# Mutating a nanobody against a Kluyvera CZB domain

A glutamine in one of the target's helices was the most distinctive residue of this site, touched by all three CDR loops of the starting nanobody. The target was a CZB domain-containing protein from Kluyvera, and the sequence used may be just one domain of it.

Target sequence: MAWRERWLTALRENRGHDFDITQVSSDAVCQVGKWIYNEGASFANYPEYEHFRILHAKFHQCAGNIVALHQKGHFLDAFAAVSNDLMPLSEEVGLSLGALLEASQR

Starting nanobody: QVQLQESGGGLVQPGGSLRLSCAASGRTSSFTAYGWFRQAPGKGREFVASILVAVGSTDYTDSVKGRFTISRDNAKNTMYLQMNNLKPEDTATYYCARGDFLGFPNREEDYDHWGQGTQVTVSS

Structure prediction before any mutation:
């Protein structure tokens, strides 16, 4: 995923200050986030929608916390959270979107 | 290897229309997003429109809302940008780009594959 490569590269190169924590923490500004709060709201009757929305919000909260750690100079903690928290969350978000799309087609 | 090829650019008078195409080779998944960006002489590359494959969700920069429509042909792995009511300010090289569902639509750095560009000139 391109965003992951951009993110990891910027953090490794000590460019964490290039991120806006408010934007990174928001679950409404990425590609799927814009969908969740617009056309995606029509899926609110599926339990999979709320589950996906919550996981996606947790992913962005995690991303924001990692940027905050990196900007404060807590580099080891930031990189550990990428591996231990952000990457597993990104995978769960993808699986939950797939489950929502599958449920919506039945 | 993903390759993107734009077509459909040209010279058009103000008020006219063009349809740009972006043919994608390689796999497109439900998690794929496609975008159109443009670059006018002396300016940086700016966001125009995006589409998220899984759900057909679209986004547009404000200056093109109501005039431009991004769409996808599900069968042909081809994205389109329908441009109506063209203005001289729309003159630019237009680029197709590929990213993913977690990228920001308007951040070119969140797109990992780019086409070569097609020129659109709106003569005043």
């Amino acid at each position: 995923m391109a965003w992951r490569e951009r993110w990891l590269t910027a953090l490794r190169e000590n460019r964490g200050h290039d991120f806006d924590i408010t934007q990174v923490s928001s679950d409404a500004v990425c590609q799927v986030g814009k969908w969740i709060y617009n056309e995606g709201a029509s899926f609110a009757n599926y339990p999979e929608y709320e589950h996906f929305r919550i996981l996606h919000a947790k992913f962005h909260q995690c991303a924001g916390n990692i940027v905050a750690l990196h900007q404060k100079g807590h580099f080891l903690d930031a990189f550990a959270a990428v591996s231990n928290d952000l990457m597993p969350l990104s995978e769960e978000v993808g699986l939950s979107l797939g489950a929502l799309l599958e449920a919506s087609q039945r | 290897q993903v390759q993107l090829q734009e077509s459909g650019g040209g010279l058009v008078q103000p008020g006219g229309s063009l349809r740009l195409s972006c043919a994608a080779s390689g796999r497109t998944s439900s998690f794929t997003a496609y975008g159109w960006f443009r670059q006018a002489p002396g300016k940086g590359r700016e966001f125009v429109a995006s589409i998220l494959v899984a759900v057909g969700s679209t986004d547009y920069t404000d200056s093109v809302k109501g005039r431009f429509t991004i769409s996808r042909d599900n069968a042909k792995n081809t994205m389109y940008l329908q441009m109506n009511n063209l203005k001289p300010e729309d003159t630019a090289t237009y680029y197709c780009a590929r990213g993913d569902f977690l990228g920001f639509p308007n951040r070119e750095e969140d797109y990992d594959h780019w086409g070569q560009g097609t020129q659109v000139t709106v003569s005043s």

Every structure and binding outcome here was computed, and none was measured. Numbering runs sequentially along each chain, without an antibody scheme. Residues belong to the nanobody unless I mark them as the target's.

The glutamine was target Q31. Nearby lay a largely nonpolar surface including target W3, V32, W35, F59 and L97, with target R6 and K34 supplying positive charge. In each round, a script mutated the parent sequence, meaning the best design so far, and the variant replaced it only if predicted to bind better.

## Round 1: L102F and D112I

Both mutations were in CDR3, where L102 lay against target W3 and F59, and D112 touched target A2. Predicted binding was greatly diminished by the pair, which was dropped. The variant could not be placed reliably on the target. Phenylalanine may have been too bulky between the aromatic rings, but losing the aspartate could also have been responsible.

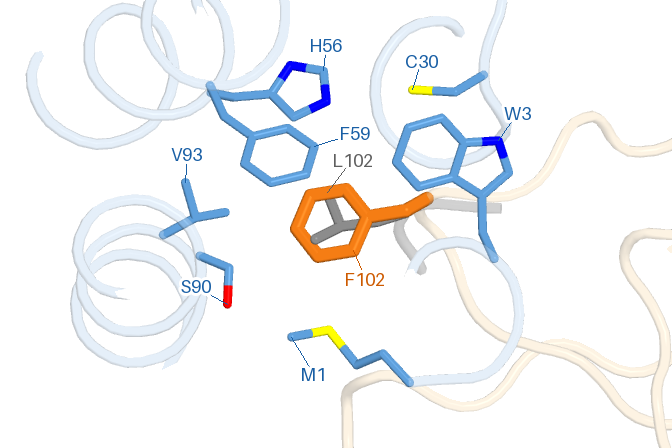
L102F near target W3 and F59, with the old side chain in gray, the new one in orange and target residues in blue. In every panel, a dashed line is a polar contact in that particular model; the text goes by what most predictions agree on, which may be fewer bonds.

## Round 2: S30H

S30, in CDR1, only grazed target L101. In the presence of S30H, modelled binding appeared diminished, so serine stayed. No dependable complex emerged, and such a slight original contact does little to explain why.

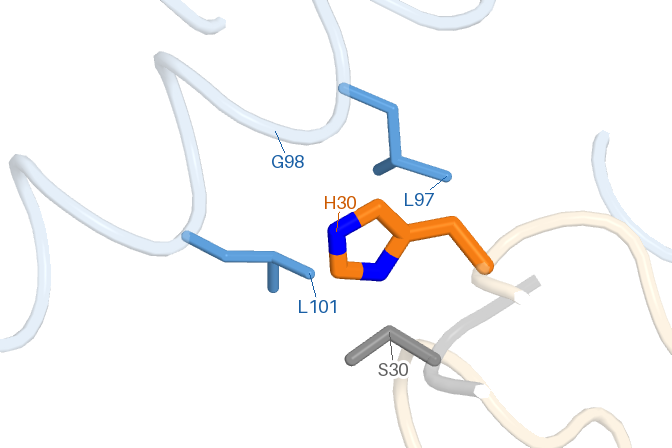
S30H with target L97, G98 and L101.

## Round 3: S50T and P105S

S50, in CDR2, hydrogen-bonded to target Q31, while P105, in CDR3, rested against target C30, Q31 and K34. If I had to sum up the prediction in a word, it'd be worse. The binding arrangement became uncertain, and neither mutation was kept. Threonine's extra methyl might have disturbed the hydrogen bond, or serine might have offered too little nonpolar surface at 105.

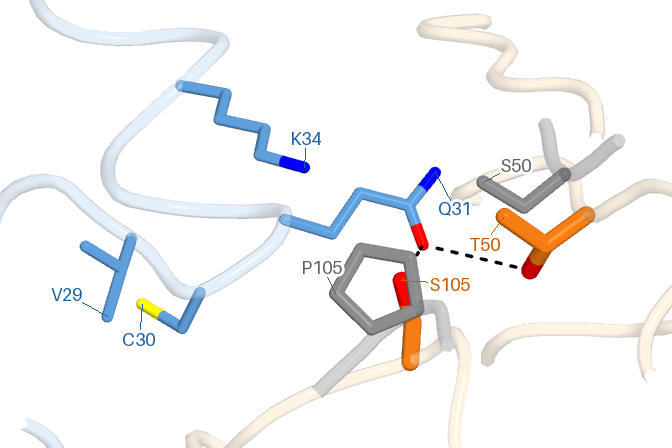
P105S and S50T with target V29, C30, Q31 and K34.

## Round 4: S57D and G103P

S57, in CDR2, leaned on target W35, and G103, in CDR3, made a backbone-to-backbone hydrogen bond with target Q31. After these mutations, the nanobody was predicted to bind far more loosely, and the parent sequence stood. There was no trustworthy pose to inspect. Proline lacks a backbone NH and many of glycine's conformations, while aspartate is a poor partner for a tryptophan face, so either could have hurt.

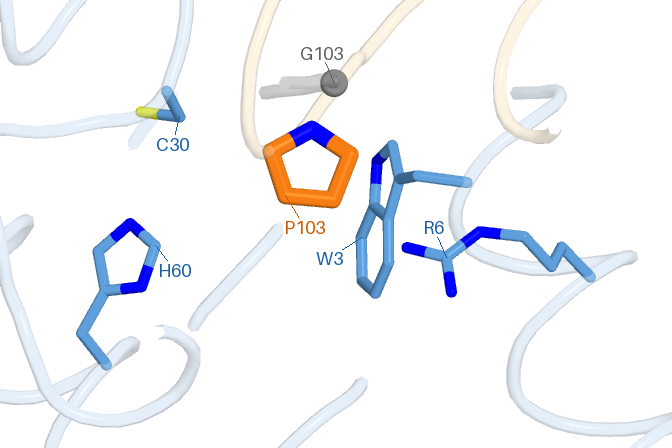
G103P laid onto the parent's pose, with target W3, R6, C30 and H60.

## Round 5: L102V and D112F

This round returned to L102, beside target W3 and F59, and D112, beside target A2. For this pair, computed binding was much lower, and it was discarded. The variant found no convincing position. Valine may have fallen short of the rings leucine reached, though the simultaneous change at 112 again clouded the cause.

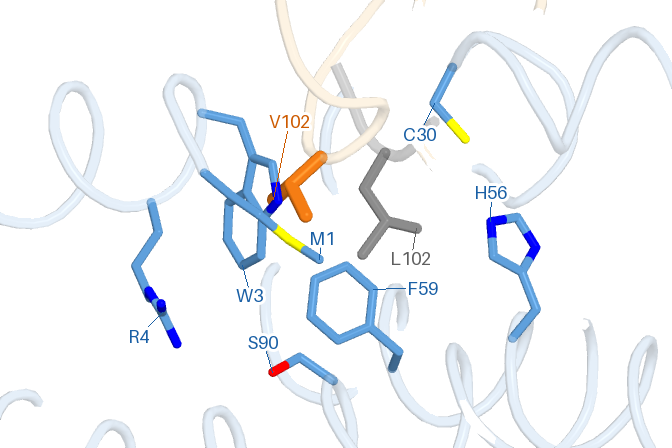
L102V laid onto the parent's pose, near target W3, H56 and F59.

## Round 6: L102A

Here L102A was examined alone, trimming the side chain that met target W3 and F59 to a methyl. Predicted binding was sharply diminished by it, so leucine remained. No reliable complex formed in the model. Since nothing else changed, I infer that leucine's contact with those aromatics helped anchor CDR3.

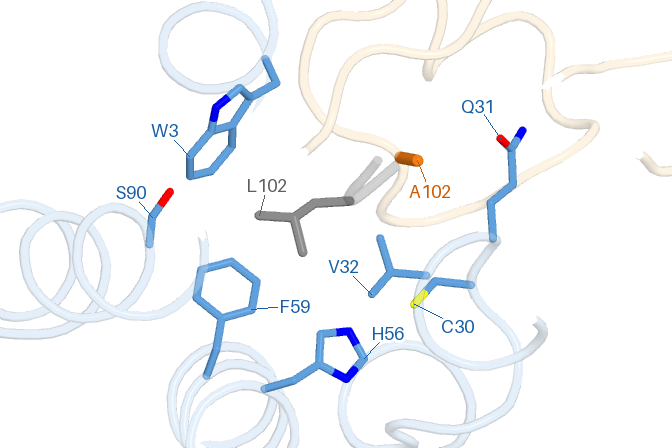
L102A with target W3, V32, F59 and S90.

## Round 7: D59Y and P105T

D59, in CDR2, sat against target K34, and P105 touched target C30, Q31 and K34. In the presence of both mutations, modelled binding appeared heavily diminished, and they were set aside. The placement was too uncertain to read. Tyrosine removed a negative charge beside a lysine, and threonine put a hydroxyl into a nonpolar side chain's place. Either might account for the loss.

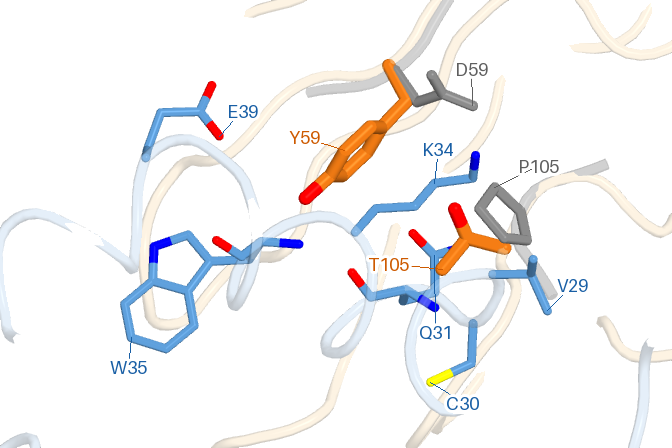
P105T and D59Y laid onto the parent's pose, near target Q31, K34 and W35.

## Round 8: A33Y and L102N

A33, in CDR1, contacted target Q31, and L102 still lay against target W3 and F59. In short, the prediction was much worse, and the parent sequence was retained. The variant had no well-defined pose. A polar amide probably suited the aromatic patch poorly, and tyrosine may have crowded the space alanine occupied.

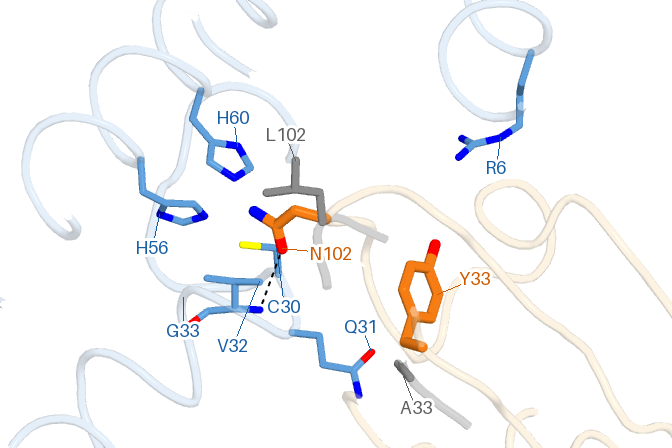
L102N and A33Y near target C30, Q31, V32 and H56.

## Round 9: F101E and F104Y

In CDR3, F101 contacted target M1, V32, V93, G94 and L97, and its backbone hydrogen-bonded to that of target V32. F104 lay against target Q23, V29 and C30. After these mutations, the nanobody was predicted to bind about as before, so they were not adopted.

The pose shifted, leaving E101 against target W3 and Y104 just brushing target C30 and Q31. F31 traded target L97 for V93, V55 reached target L101, and D112 formed a salt bridge with target R6. Meanwhile, A33 lost target Q31 and D59 lost target K34. The rearrangement may have compensated for the missing ring at 101, so this says little about glutamate's fit in the original pose.

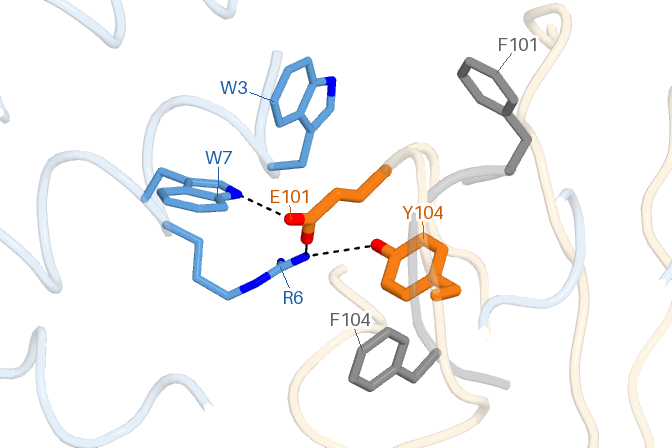
F101E and F104Y with target W3, R6 and W7, with the old nanobody laid onto the new pose.

## Round 10: S57T and G103Y

S57 bordered target W35, and G103 hydrogen-bonded through its backbone to target Q31. For these mutations, computed binding was far lower, and both were rejected. No credible pose resulted. As with proline, I suspect that the loop could not accommodate a large residue in glycine's place, although neither round separated this from a change at 57.

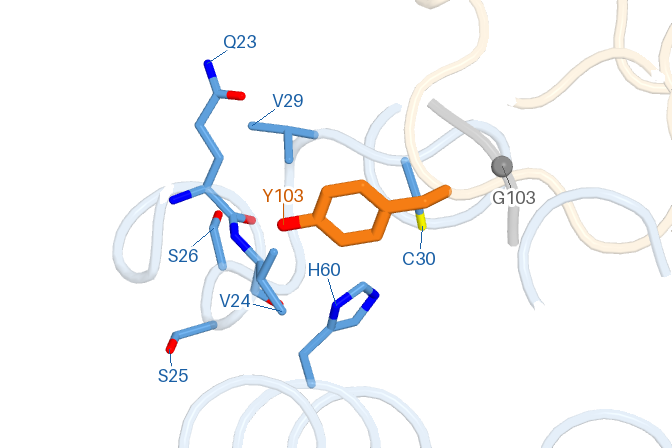
G103Y laid onto the parent's pose, near target Q23, V29, C30 and H60.

## Round 11: S30P and D110N

Here S30P was examined with D110N. S30 skimmed target L101, while D110, in CDR3, touched target W3 and made a salt bridge with target R6. Predicted binding was greatly diminished, and the pair went no further. The complex was poorly defined. Neutral asparagine cannot form that salt bridge, but position 30 had already proved sensitive on its own.

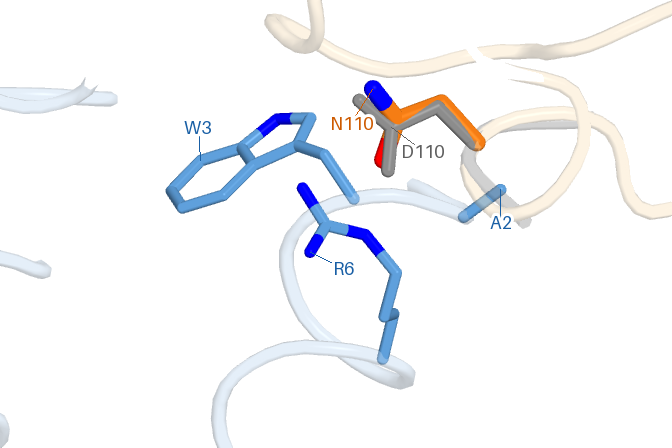
D110N laid onto the parent's pose, with target A2, W3 and R6.

## Round 12: V55I and L102P

V55, in CDR2, rested on target W35, and L102 on target W3 and F59. In the presence of these mutations, modelled binding appeared much diminished, leaving the parent sequence unchanged. The variant did not dock convincingly. Proline, which shortens the side chain and constrains the loop, seems the likelier cause given L102A, but V55I was not tested alone.

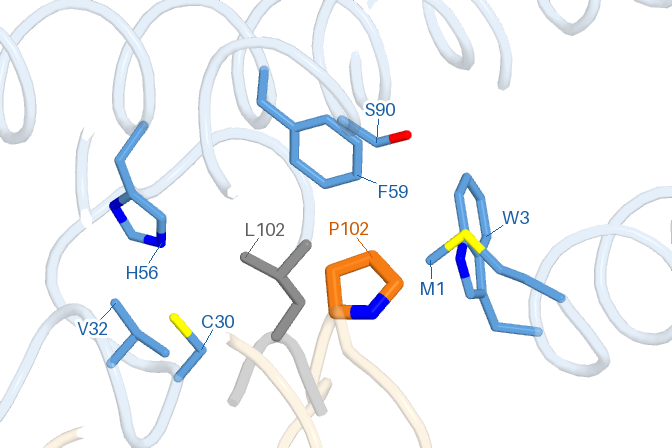
L102P with target W3, V32, H56 and F59.

## Round 13: F31N and E109D

F31, in CDR1, lay against target G94 and L97, and E109, in CDR3, against target R6. In a word, the prediction was better, and this variant became the parent sequence.

N31 made only light contact with target G94, as did D109 with target A2 and R6. In CDR2, L52 gained target Q31, and A54 gained target L97 and L101. The contacts of A33 with target Q31 and D59 with target K34 disappeared, along with D100's hydrogen bond to the backbone of target A2. Smaller side chains may have let CDR2 settle closer, but neither mutation can be credited separately.

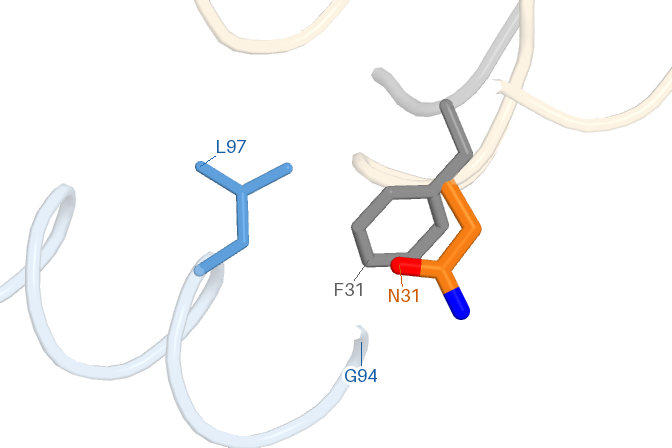
F31N with target G94 and L97.

## Round 14: S57D and D112S

In the new parent sequence, S57 touched target W35 and hydrogen-bonded through its backbone to target Q31. D112 contacted target M1 and A2, with a hydrogen bond to the latter's backbone. After these mutations, the nanobody was expected to bind much more loosely, so neither was kept. Its placement was unreliable. Aspartate may have been unwelcome beside the tryptophan, or serine a poor substitute at the target's N-terminal end.

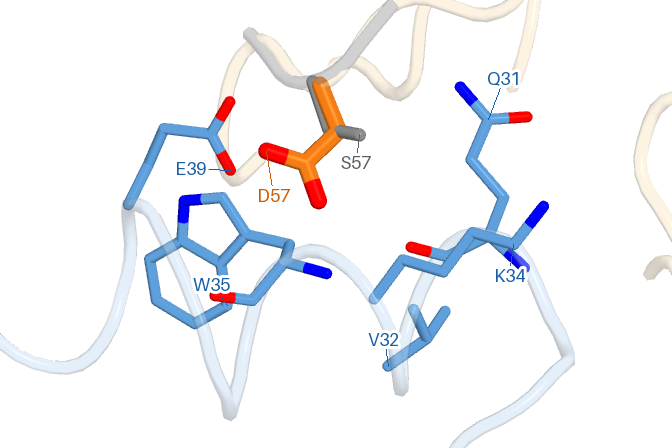
S57D laid onto the parent's pose, near target Q31, K34 and W35.

## Round 15: D109Y

D109 had only glancing contact with target A2 and R6. For D109Y, computed binding was far lower, and aspartate stayed.

The pose moved. Y109 reached target A10 and F19 and hydrogen-bonded through its backbone to target R6, while F104 met target W7. However, A54 lost target L97 and L101, and D100 lost target M1. The large ring apparently gained its contacts at the expense of the existing fit, and removing a negative charge near the arginine may have added to the cost.

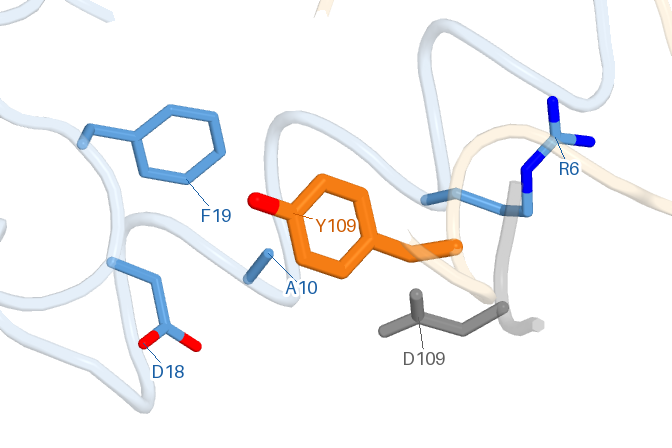
D109Y with target R6, A10, D18 and F19.

## Round 16: F104N

Here F104N was examined, at a position that by now merely brushed target R6. Predicted binding was enhanced by it, and it joined the parent sequence. N104 touched that arginine just as lightly, but L102 gained contact with target V93. Replacing an underused hydrophobic ring with a small polar group may have let the loop seat its leucine better.

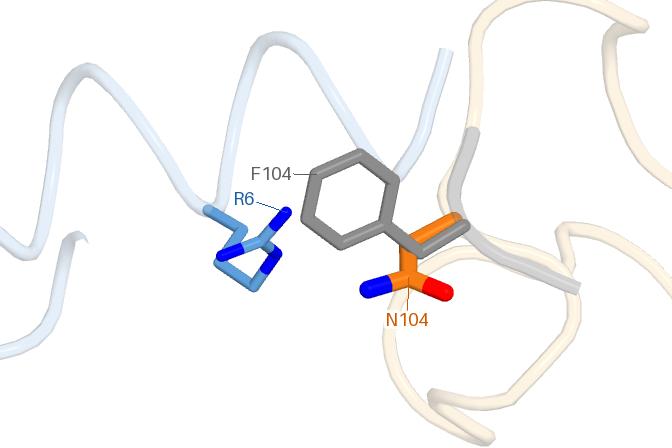
F104N beside target R6.

## Round 17: I51Y

I51, in CDR2, made marginal contact with target Q31. In the presence of I51Y, modelled binding appeared strongly diminished, so isoleucine was retained. Y51 had no consistent target contact, while N31 lost target G94, F101 lost target F52, and D112 lost target M1. This position usually faces into a nanobody's core, so tyrosine may have disturbed the support for the loops.

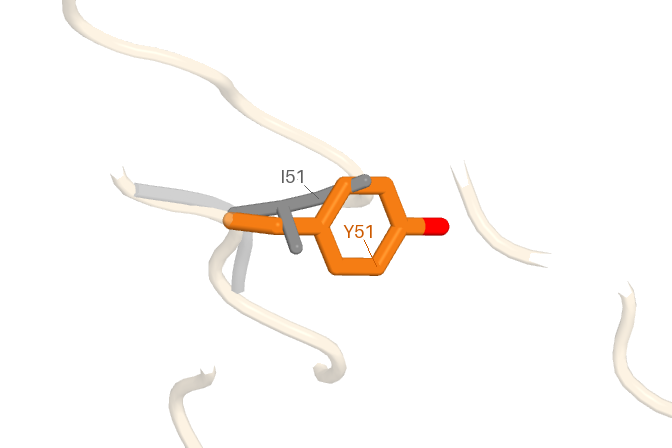
I51Y with the old nanobody laid onto the new pose and no target residue close enough to be drawn.

## Round 18: P105L and N106G

P105 rested against target Q31, while its CDR3 neighbor N106 had no lasting target contact. If I had to sum up this prediction in a word, it'd be better, and both mutations were carried forward.

L105 kept the contact with target Q31, and G106 stayed clear of the target. The gains came in CDR2, where the backbone of S50 and the side chain of S57 hydrogen-bonded to target Q31, and D59 formed a salt bridge with target K34. Unlike serine or threonine, leucine kept 105 nonpolar, and a more flexible loop may have helped CDR2 align. The individual contributions remained unknown.

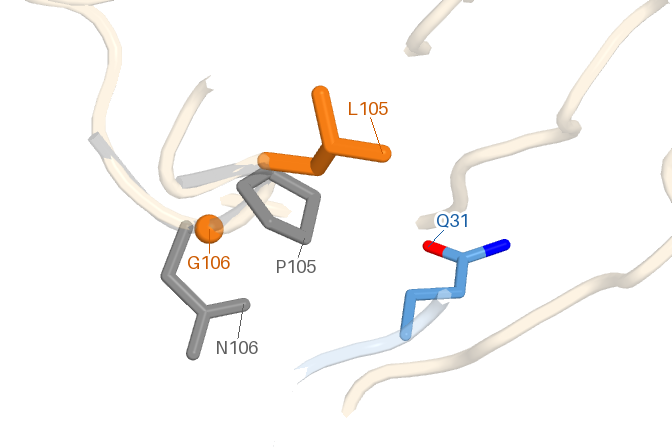
P105L and N106G with target Q31.

## Round 19: L52F

L52 sat against target Q31 and V32. After L52F, the nanobody was predicted to bind more loosely, and leucine stayed. The new ring kept target V32 and reached target L97 but left target Q31. The newly gained hydrogen bonds from S50 and S57 to that glutamine vanished, as did one from D100 to target W3. The added bulk probably nudged these polar groups out of alignment.

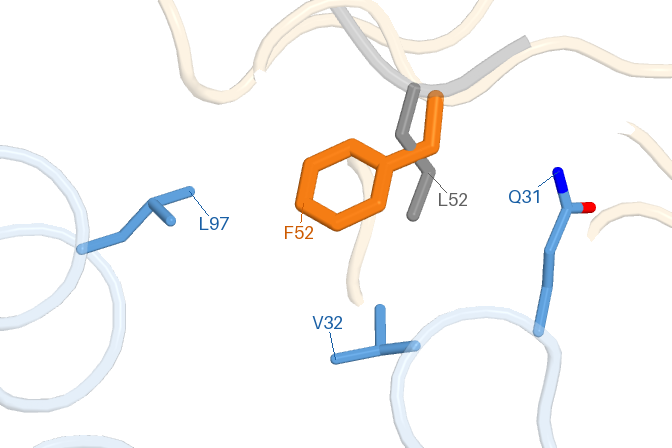
L52F with target Q31, V32 and L97.

## The final design

The best design came from round 18 and carried F31N, F104N, P105L, N106G and E109D. It was predicted to bind far better than the starting nanobody, with a confidently modelled interface.

Final sequence: QVQLQESGGGLVQPGGSLRLSCAASGRTSSNTAYGWFRQAPGKGREFVASILVAVGSTDYTDSVKGRFTISRDNAKNTMYLQMNNLKPEDTATYYCARGDFLGNLGREDDYDHWGQGTQVTVSS

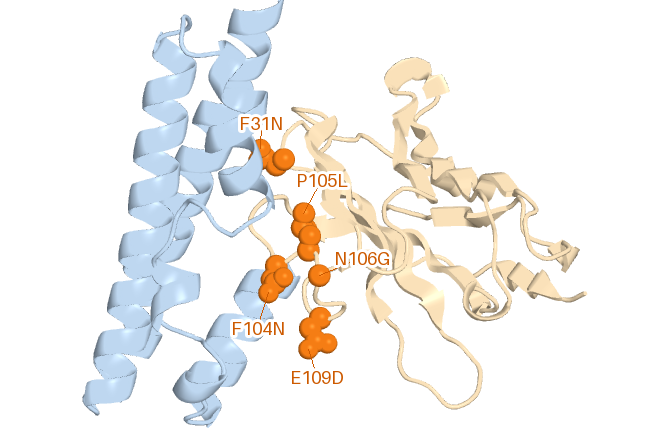
The whole final complex, with the target in pale blue, the nanobody in pale orange and side chains that differ from the start as orange spheres.

## What this target wants from a binder

The predictions favored a hydrophobic anchor in CDR3. L102 contacted target W3, F59, S90 and V93, and every variant replacing it fared much worse, though only alanine was tested alone. F101 covered target V32, F52, V93, G94 and L97, but a shifted pose tolerated its loss.

Around target Q31, the models favored hydrogen-bonding serines at 50 and 57, flanked by leucines at 52 and 105. Small nonpolar A54 and V55 met target L97 and W35, respectively. Aspartates at 59 and 110 paired with target K34 and R6, while those at 100 and 112 hydrogen-bonded to target W3 and A2. Support for these aspartates came from contacts and paired mutations rather than single changes.

At the edges, the predictions favored modest side chains: asparagine at 104 and, as parts of pairs, asparagine at 31, aspartate at 109 and glycine at 106. They argued against shrinking L102, against aromatic rings at 30, 51, 52 or 109 and, less certainly, against replacing G103. Each predicted gain came with new contacts away from the mutated residues, suggesting that this target favors side chains that let the whole interface settle into place.